Editing a nanobody against sulfide dehydrogenase

The target is a sulfide dehydrogenase from Pseudomonadota, or possibly one domain of it. The binder is a 120-residue nanobody.

Target sequence: MKKIYLFSYLILFFSNSLIAQADSVMKLGLEVYNNKAQCGVCHILQTAGSEGQIGPNLDQLKPQVGQIISAVTNGIGVMPAFEGILTVEEIEAVAYYVSKSTNK

Starting binder: DVQLVESGGGLVQAGGSLRLSCAASGFTSSDPFSYWGRQAPGKGREWVSDINLGTGDTYYASSVKGRFTISRDNAKNTLYLQMNNLKPEDTALYYCVKVHETSSGVRFVWGQGTQVTVSS

Structure prediction before any mutation:
């Protein structure tokens, strides 16, 4: 009986979160979102736990990868440009992380 | 080996039309994210249009909305960009990008691009 719970925890395990964290692009995207660019100061995104109110709610906006790359690279309105601050790889990673998290 | 090959570029007079193709091969996943970008000489890369291959939804940069149309042919694994009413400022190397999901992770795959030159 006790070994069934260990097996069940493996099945019920939020390994989707750990698998997503082990994905190098998703992991880098979250790191950029939370730490390097601090996108959560301005945006709501449930998967990142951010509640910023200055910019659009990303869970509702459901932006696409190309849209995000453009906005992050060039800025839009009060959103700053990150060209020269983030690498191309970092911009792509955060774009994928946000799009994948919001377009389930 | 995954690959994207753009075609359909060329020299066209202002007001003209071109249809670009992006043929995808070797992709085994169905990750829905794909887009067209462009790069004018001496300038940074500019996003042009997205299509979500799962929903069929399309999105356009303001500079091309109403003139460009993104579409797909799923049977041929090909994206298209219909470009109408072309202007000299549309002159650029046009490239497509697809996300490729593998067992080891996700990566962005880039085509080499196809040159579009719009003369006034």
């Amino acid at each position: 009986m006790k070994k069934i719970y260990l097996f069940s925890y493996l099945i019920l395990f939020f390994s989707n979160s750990l698998i997503a964290q082990a994905d190098s692009v998703m992991k880098l995207g979250l790191e950029v979102y939370n730490n390097k660019a601090q996108c959560g100061v301005c945006h709501i995104l449930q998967t990142a736990g951010s509640e910023g109110q200055i910019g659009p709610n990303l869970d509702q906006l459901k932006p696409q990868v190309g849209q995000i790359i453009s906005a992050v690279t060039n800025g839009i309105g009060v959103m700053p440009a990150f060209e020269g601050i983030l690498t191309v790889e970092e911009i792509e990673a955060v774009a994928y992380y946000v799009s994948k998290s919001t377009n389930k | 080996d995954v690959q994207l090959v753009e075609s359909g570029g060329g020299l066209v007079q202002a007001g003209g039309s071109l249809r670009l193709s992006c043929a995808a091969s070797g992709f085994t996943s169905s990750d829905p994210f794909s887009y067209w970008g462009r790069q004018a000489p001496g300038k940074g890369r500019e996003w042009v249009s997205d299509i979500n291959l799962g929903t069929g939804d399309t999105y356009y940069a303001s500079s091309v909305k109403g003139r460009f149309t993104i579409s797909r042919d799923n049977a041929k694994n090909t994206l298209y960009l219909q470009m109408n009413n072309l202007k000299p400022e549309d002159t650029a190397l046009y490239y497509c990008v697809k996300v490729h999901e593998t067992s080891s992770g996700v990566r962005f795959v880039w085509g080499q691009g196809t040159q579009v030159t719009v003369s006034s």

Numbering runs sequentially along each chain, not by an antibody convention. The site is largely helical. Target Val25, Val65, Ile69 and Tyr96 offer nonpolar surface, Gly66 and Gln67 offer backbone hydrogen bonds, and Lys100 carries a positive charge. The binder meets them with its framework and its three binding loops, CDR1 to CDR3.

All structures and binding outcomes here are computer predictions, not measurements. Each variant is made from, and compared with, the best design so far, called the template.

1. The sequence containing tyrosine 35 to tryptophan and aspartate 50 to glycine is predicted to bind far more loosely. In the template, Tyr35 of CDR1 rests against target Val65, Gly66 and Ile69, while Asp50 of CDR2 hydrogen-bonds to the backbone of target Gly66 and Gln67. The variant has no reliable placement. Crowding by the larger ring or loss of the carboxylate could be responsible.

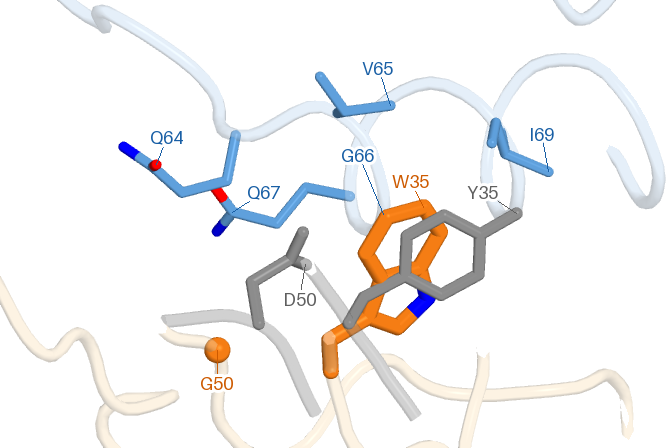
Tyrosine 35 to tryptophan and aspartate 50 to glycine, with old side chains gray, new ones orange, and target residues, including Val65, Gly66 and Gln67, blue. Throughout, dashed lines are the polar contacts of just the one model drawn; the text follows the consensus of the predictions, so the two can differ.

2. Changing aspartate 50 to leucine and tyrosine 59 to threonine gives a prediction of far looser binding. Template Tyr59, in CDR2, lies against target Gln64 and Gln67. The variant's contacts are uncertain, but a leucine side chain cannot supply Asp50's hydrogen bonds, and threonine has less reach than tyrosine.

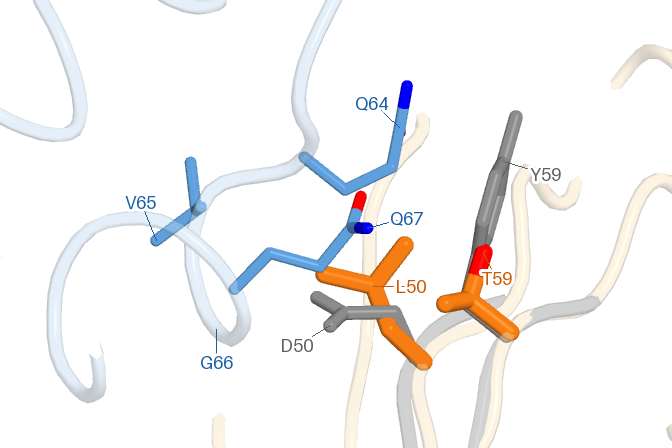
Aspartate 50 to leucine and tyrosine 59 to threonine, laid onto the template's pose beside target Gln64, Gly66 and Gln67.

3. With phenylalanine 33 to threonine and tyrosine 59 to leucine, modelled binding greatly underperforms the template. The Phe33 ring in CDR1 spans target Val65, Tyr96, Ser99, Lys100 and Asn103, a surface threonine is unlikely to cover. No dependable complex emerges, and the two edits' effects cannot be separated.

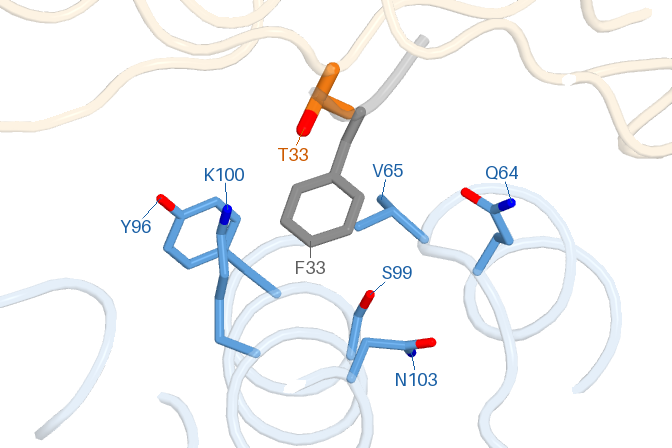
Phenylalanine 33 to threonine, with target Val65, Tyr96 and Lys100.

4. The predicted affinity of the aspartate 31 to tyrosine variant comes out behind the template's. Asp31 in CDR1 makes a hydrogen bond to target Tyr96 and a salt bridge to Lys100. Tyrosine instead leans on Tyr96 and hydrogen-bonds to target Ser99, while binder Phe33 loses touch with target Tyr96, Ser99 and Lys100. The new contacts apparently do not repay the lost charge pair and packing.

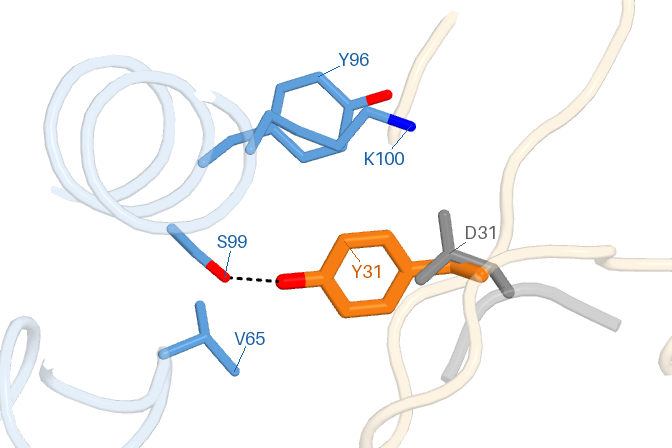
Aspartate 31 to tyrosine, with target Tyr96, Ser99 and Lys100.

5. The binder is changed by valine 99 to tyrosine and glutamate 101 to aspartate, both in CDR3. What follows is a large predicted impairment. Template Val99 sits against target Tyr96, and binder Glu101 only grazes target Lys100. A bulky ring may not fit in valine's place, but the variant cannot be positioned well enough to tell.

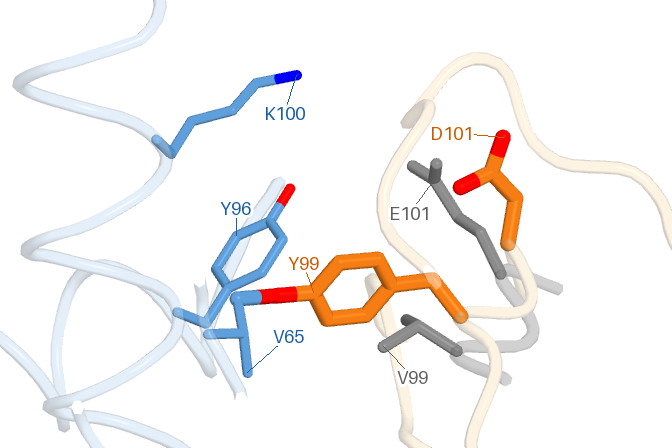
Valine 99 to tyrosine and glutamate 101 to aspartate, with target Val65, Tyr96 and Lys100.

6. In the serine 104 to tyrosine variant, computed binding is about as strong as in the template. Neither side chain at this CDR3 position holds a lasting contact, and the loss of a hydrogen bond from binder Asn52 to target Gln64 has no evident cost. The starting design remains the template.

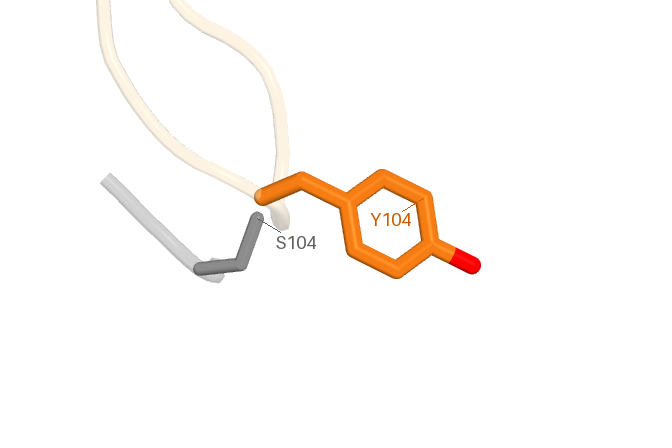
Serine 104 to tyrosine, with no target residue near enough to draw.

7. The sequence containing aspartate 31 to methionine and valine 106 to tryptophan is predicted to bind far more loosely. Methionine cannot keep Asp31's salt bridge to target Lys100, and tryptophan may be too large where Val106 of CDR3 meets target Val25 and Tyr96. Both explanations are inferences, since no trustworthy pose is found.

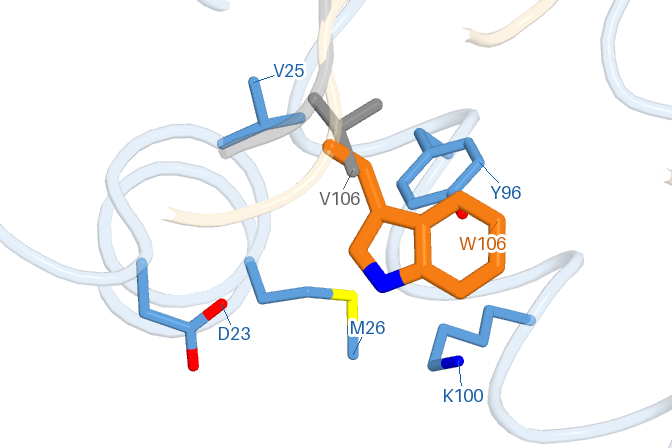
Valine 106 to tryptophan, with target Asp23, Val25, Met26 and Tyr96.

8. Changing phenylalanine 33 to glutamate and glycine 105 to serine leaves predicted binding nearly indistinguishable from the template's. Glu33 gives up much of the ring's packing but still touches target Val65 and hydrogen-bonds to Ser99, which may compensate. Binder position 105, in CDR3, trades a faint contact with target Asp23 for faint ones with Gln21 and Ala22. Binder Trp47 leaves target Ser70, and binder Asn52 again loses its hydrogen bond. Neither edit is kept.

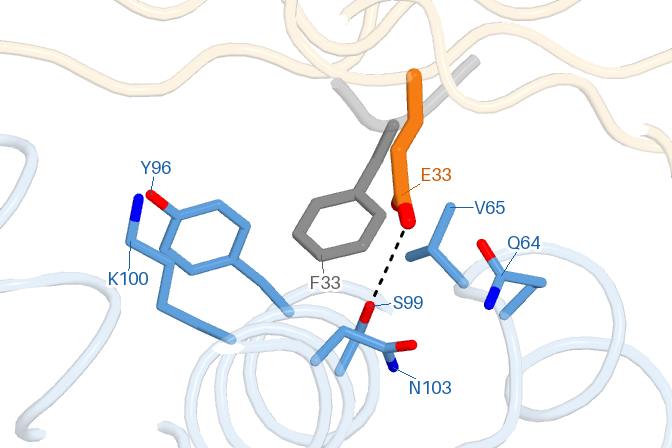
Phenylalanine 33 to glutamate, with target Val65, Tyr96 and Ser99.

9. The proline 32 to glutamate variant outperforms the template in modelled binding. Pro32 in CDR1 has no stable contact, whereas glutamate forms salt bridges with target Lys100 and Lys104. A negative charge appears to suit this basic patch. This variant becomes the template.

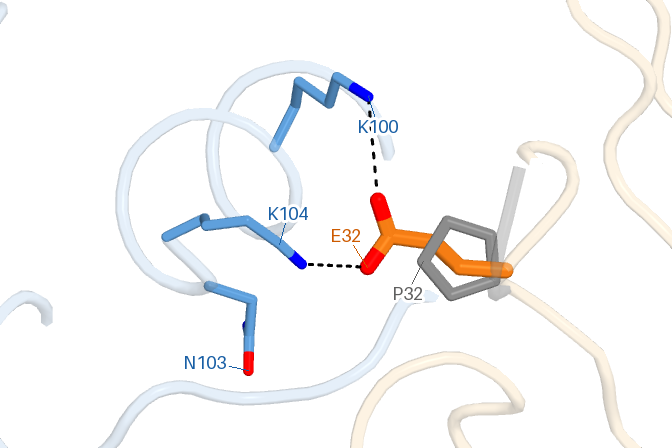
Proline 32 to glutamate, with target Lys100, Asn103 and Lys104.

10. With tyrosine 35 to tryptophan and aspartate 50 to threonine, expected affinity comes out far behind, and the binding geometry is unresolved. Threonine is polar, but it may not replace a carboxylate against the backbone of target Gly66 and Gln67. Tryptophan again confounds the comparison.

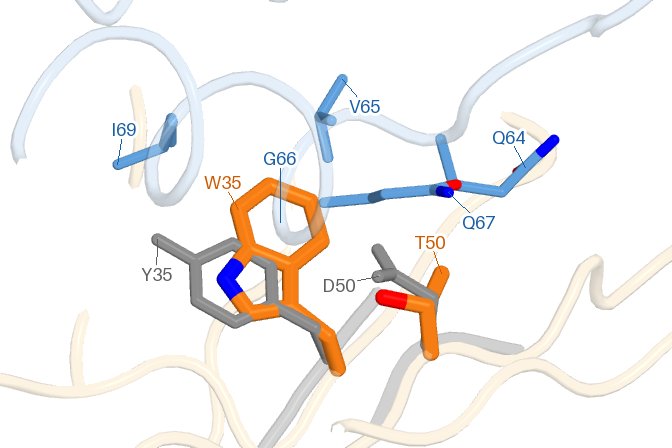
Aspartate 50 to threonine and tyrosine 35 to tryptophan, laid onto the template's pose beside target Gly66, Gln67 and Ile69.

11. The binder is changed by phenylalanine 33 to leucine and glutamate 101 to aspartate. Predicted binding is severely impaired. In the current template, Glu101 lies against target Tyr96, hydrogen-bonds to it and pairs with Lys100. Aspartate, one carbon shorter, only brushes Tyr96, and binder Leu33 retains just target Val65. The pose shifts, and binder Asp50 loses its bond to the target Gln67 backbone. Lost reach at either position is a plausible cause.

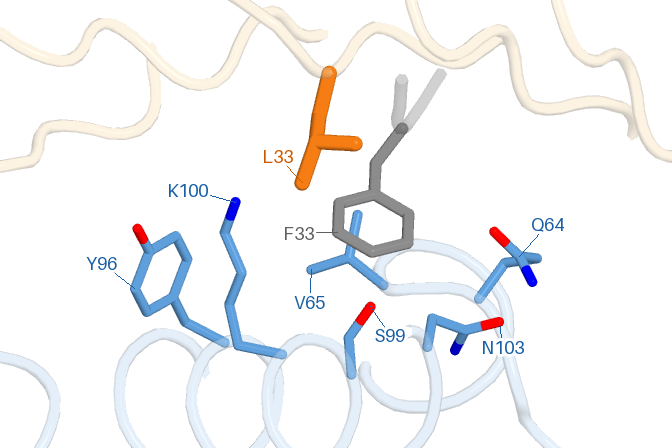
Phenylalanine 33 to leucine, with target Val65, Tyr96, Ser99 and Lys100.

12. In the variant with glycine 54 to arginine and serine 104 to tyrosine, computed binding is stronger than in the template. Gly54 in CDR2 has no persistent contact, but the long arginine hydrogen-bonds to the backbone of target Asn103. Binder Tyr104 skims target Gln21 and Ala22, little more than serine does, and framework Trp110 gains a hydrogen bond to target Glu92. Variant 6 suggests that tyrosine alone adds little, though arginine is not tested alone. Both edits enter the template.

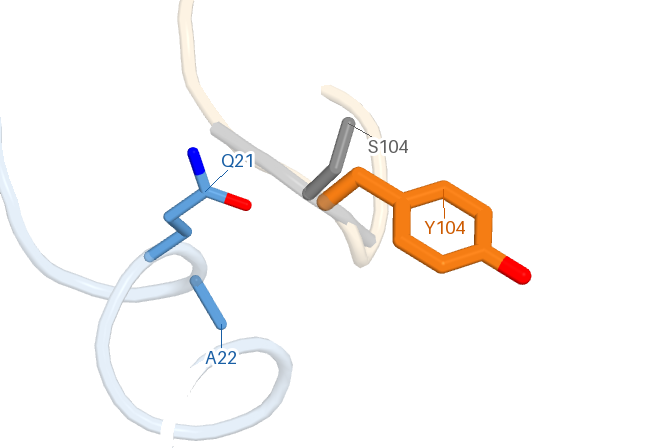
Serine 104 to tyrosine, with target Gln21 and Ala22.

13. The sequence containing glutamate 101 to glycine is predicted to bind far more loosely, with no reliable placement. This single edit isolates Glu101. Glycine removes the side chain that engages target Tyr96 and Lys100, and it may also make CDR3 more flexible.

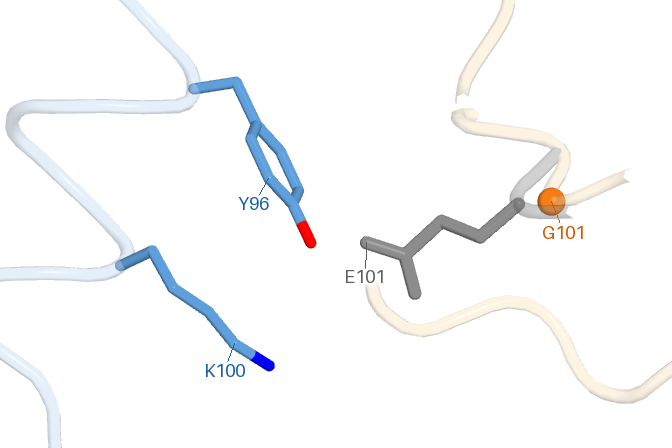
Glutamate 101 to glycine, with target Tyr96 and Lys100.

14. Changing glutamate 32 to serine and tyrosine 59 to histidine gives a prediction of much looser binding. Serine lacks the charge that pairs with target Lys100, and histidine offers a smaller ring to target Gln64. The modelled complex is too uncertain to show which matters.

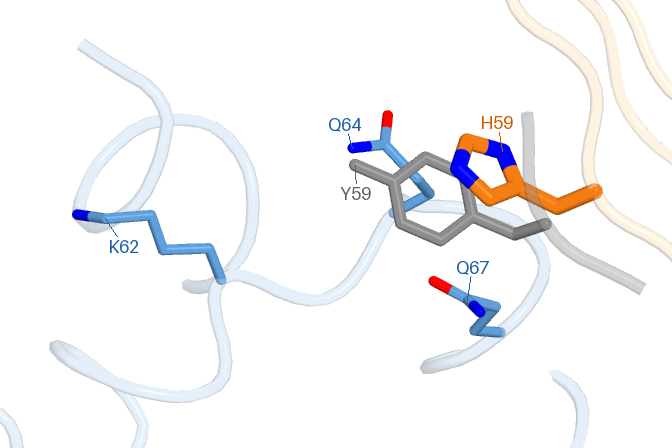
Tyrosine 59 to histidine, with target Lys62, Gln64 and Gln67.

15. With glutamate 32 to glutamine and phenylalanine 33 to histidine, modelled binding falls far short of the template's. Glutamine, similar in size but neutral, loses the salt bridge to target Lys100, and histidine reaches only target Val65. Binder Asp50 and Asn52 also lose hydrogen bonds to target Gln67 and Gln64, respectively. Charge and packing may both contribute.

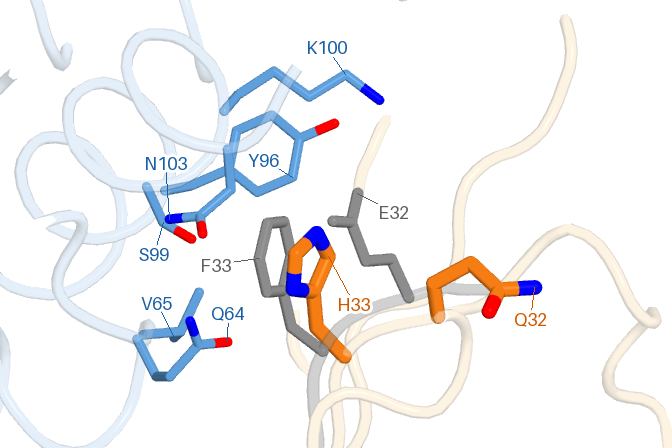
Phenylalanine 33 to histidine and glutamate 32 to glutamine, with target Val65, Tyr96 and Lys100.

16. For glutamate 32 to proline and arginine 54 to aspartate, predicted affinity comes out far behind. Neither new residue engages the target steadily, so their links to target Lys100 and Asn103 vanish. Binder Glu101 loses its packing against target Tyr96, and binder Trp110 its bond to target Glu92. Binder Asp31 regains a salt bridge to Lys100, apparently too little to compensate.

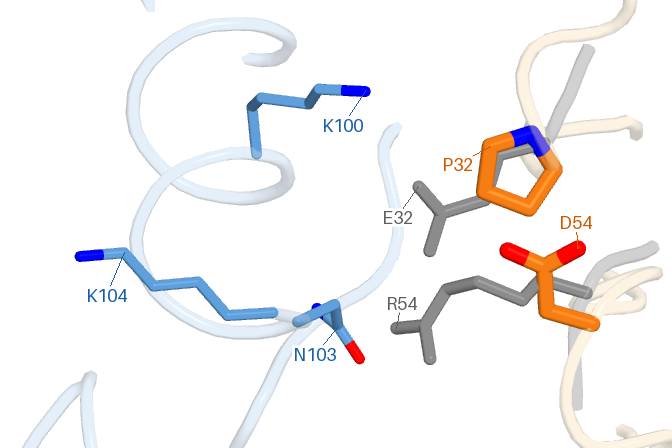
Glutamate 32 to proline and arginine 54 to aspartate, with target Lys100, Asn103 and Lys104.

17. The binder is changed by tyrosine 35 to phenylalanine and tyrosine 59 to leucine. What follows is a predicted enhancement. Phe35 keeps the contacts with target Val65, Gly66 and Ile69, suggesting that this nonpolar patch needs no hydroxyl. Binder Leu59 touches target Pro63 as well as Gln64. Backbone hydrogen bonds now link binder Asn52 and Asp57 with Gln64, replacing Asn52's earlier bond. Leu59 also occurs in variant 3, so its companions evidently matter. Both edits are kept, though neither can be credited alone.

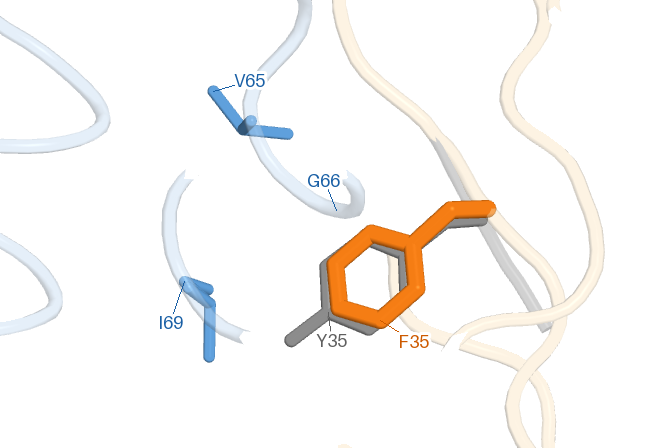
Tyrosine 35 to phenylalanine, with target Val65, Gly66 and Ile69.

Variant 17 is the best design overall and is predicted to bind far more tightly than the start, with a confidently modelled interface. Its new residues are Glu32, Phe35, Arg54, Leu59 and Tyr104.

Final binder: DVQLVESGGGLVQAGGSLRLSCAASGFTSSDEFSFWGRQAPGKGREWVSDINLRTGDTLYASSVKGRFTISRDNAKNTLYLQMNNLKPEDTALYYCVKVHETSYGVRFVWGQGTQVTVSS

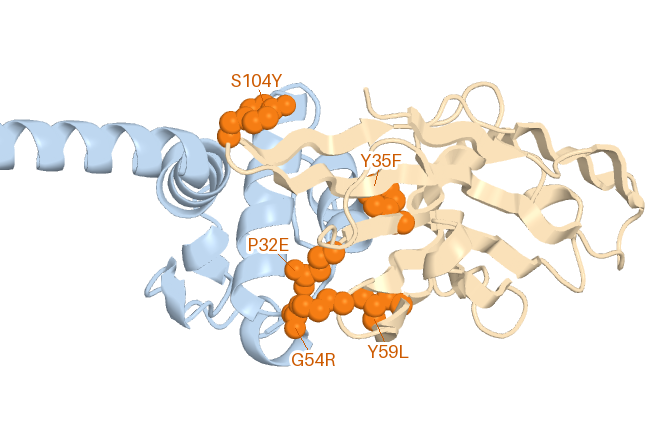
The final complex, with the target pale blue, the binder pale orange, and side chains that differ from the start as orange spheres.

The predictions favor a binder that meets target Lys100 with negative charge, through glutamates at binder positions 32 and 101, each supported by a single edit. They favor nonpolar cover for target Val25, Val65, Ile69 and Tyr96, supplied by binder Phe33, Phe35, Val99, Val106 and Phe108. The ring at 33 is not indispensable, since glutamate is tolerated there alongside Ser105. Around this core, binder Asp50 and Arg54 hydrogen-bond to the target backbone, binder Leu59 covers target Pro63 and Gln64, and framework Trp47 lies along target Gly66, Gln67 and Ser70.

The predictions disfavor removing either glutamate's charge, shortening Glu101, replacing Asp50, placing threonine, leucine or histidine at 33, or enlarging binder residues 35, 99 and 106. Most of these warnings come from paired edits, so they apply most firmly to the combinations tried.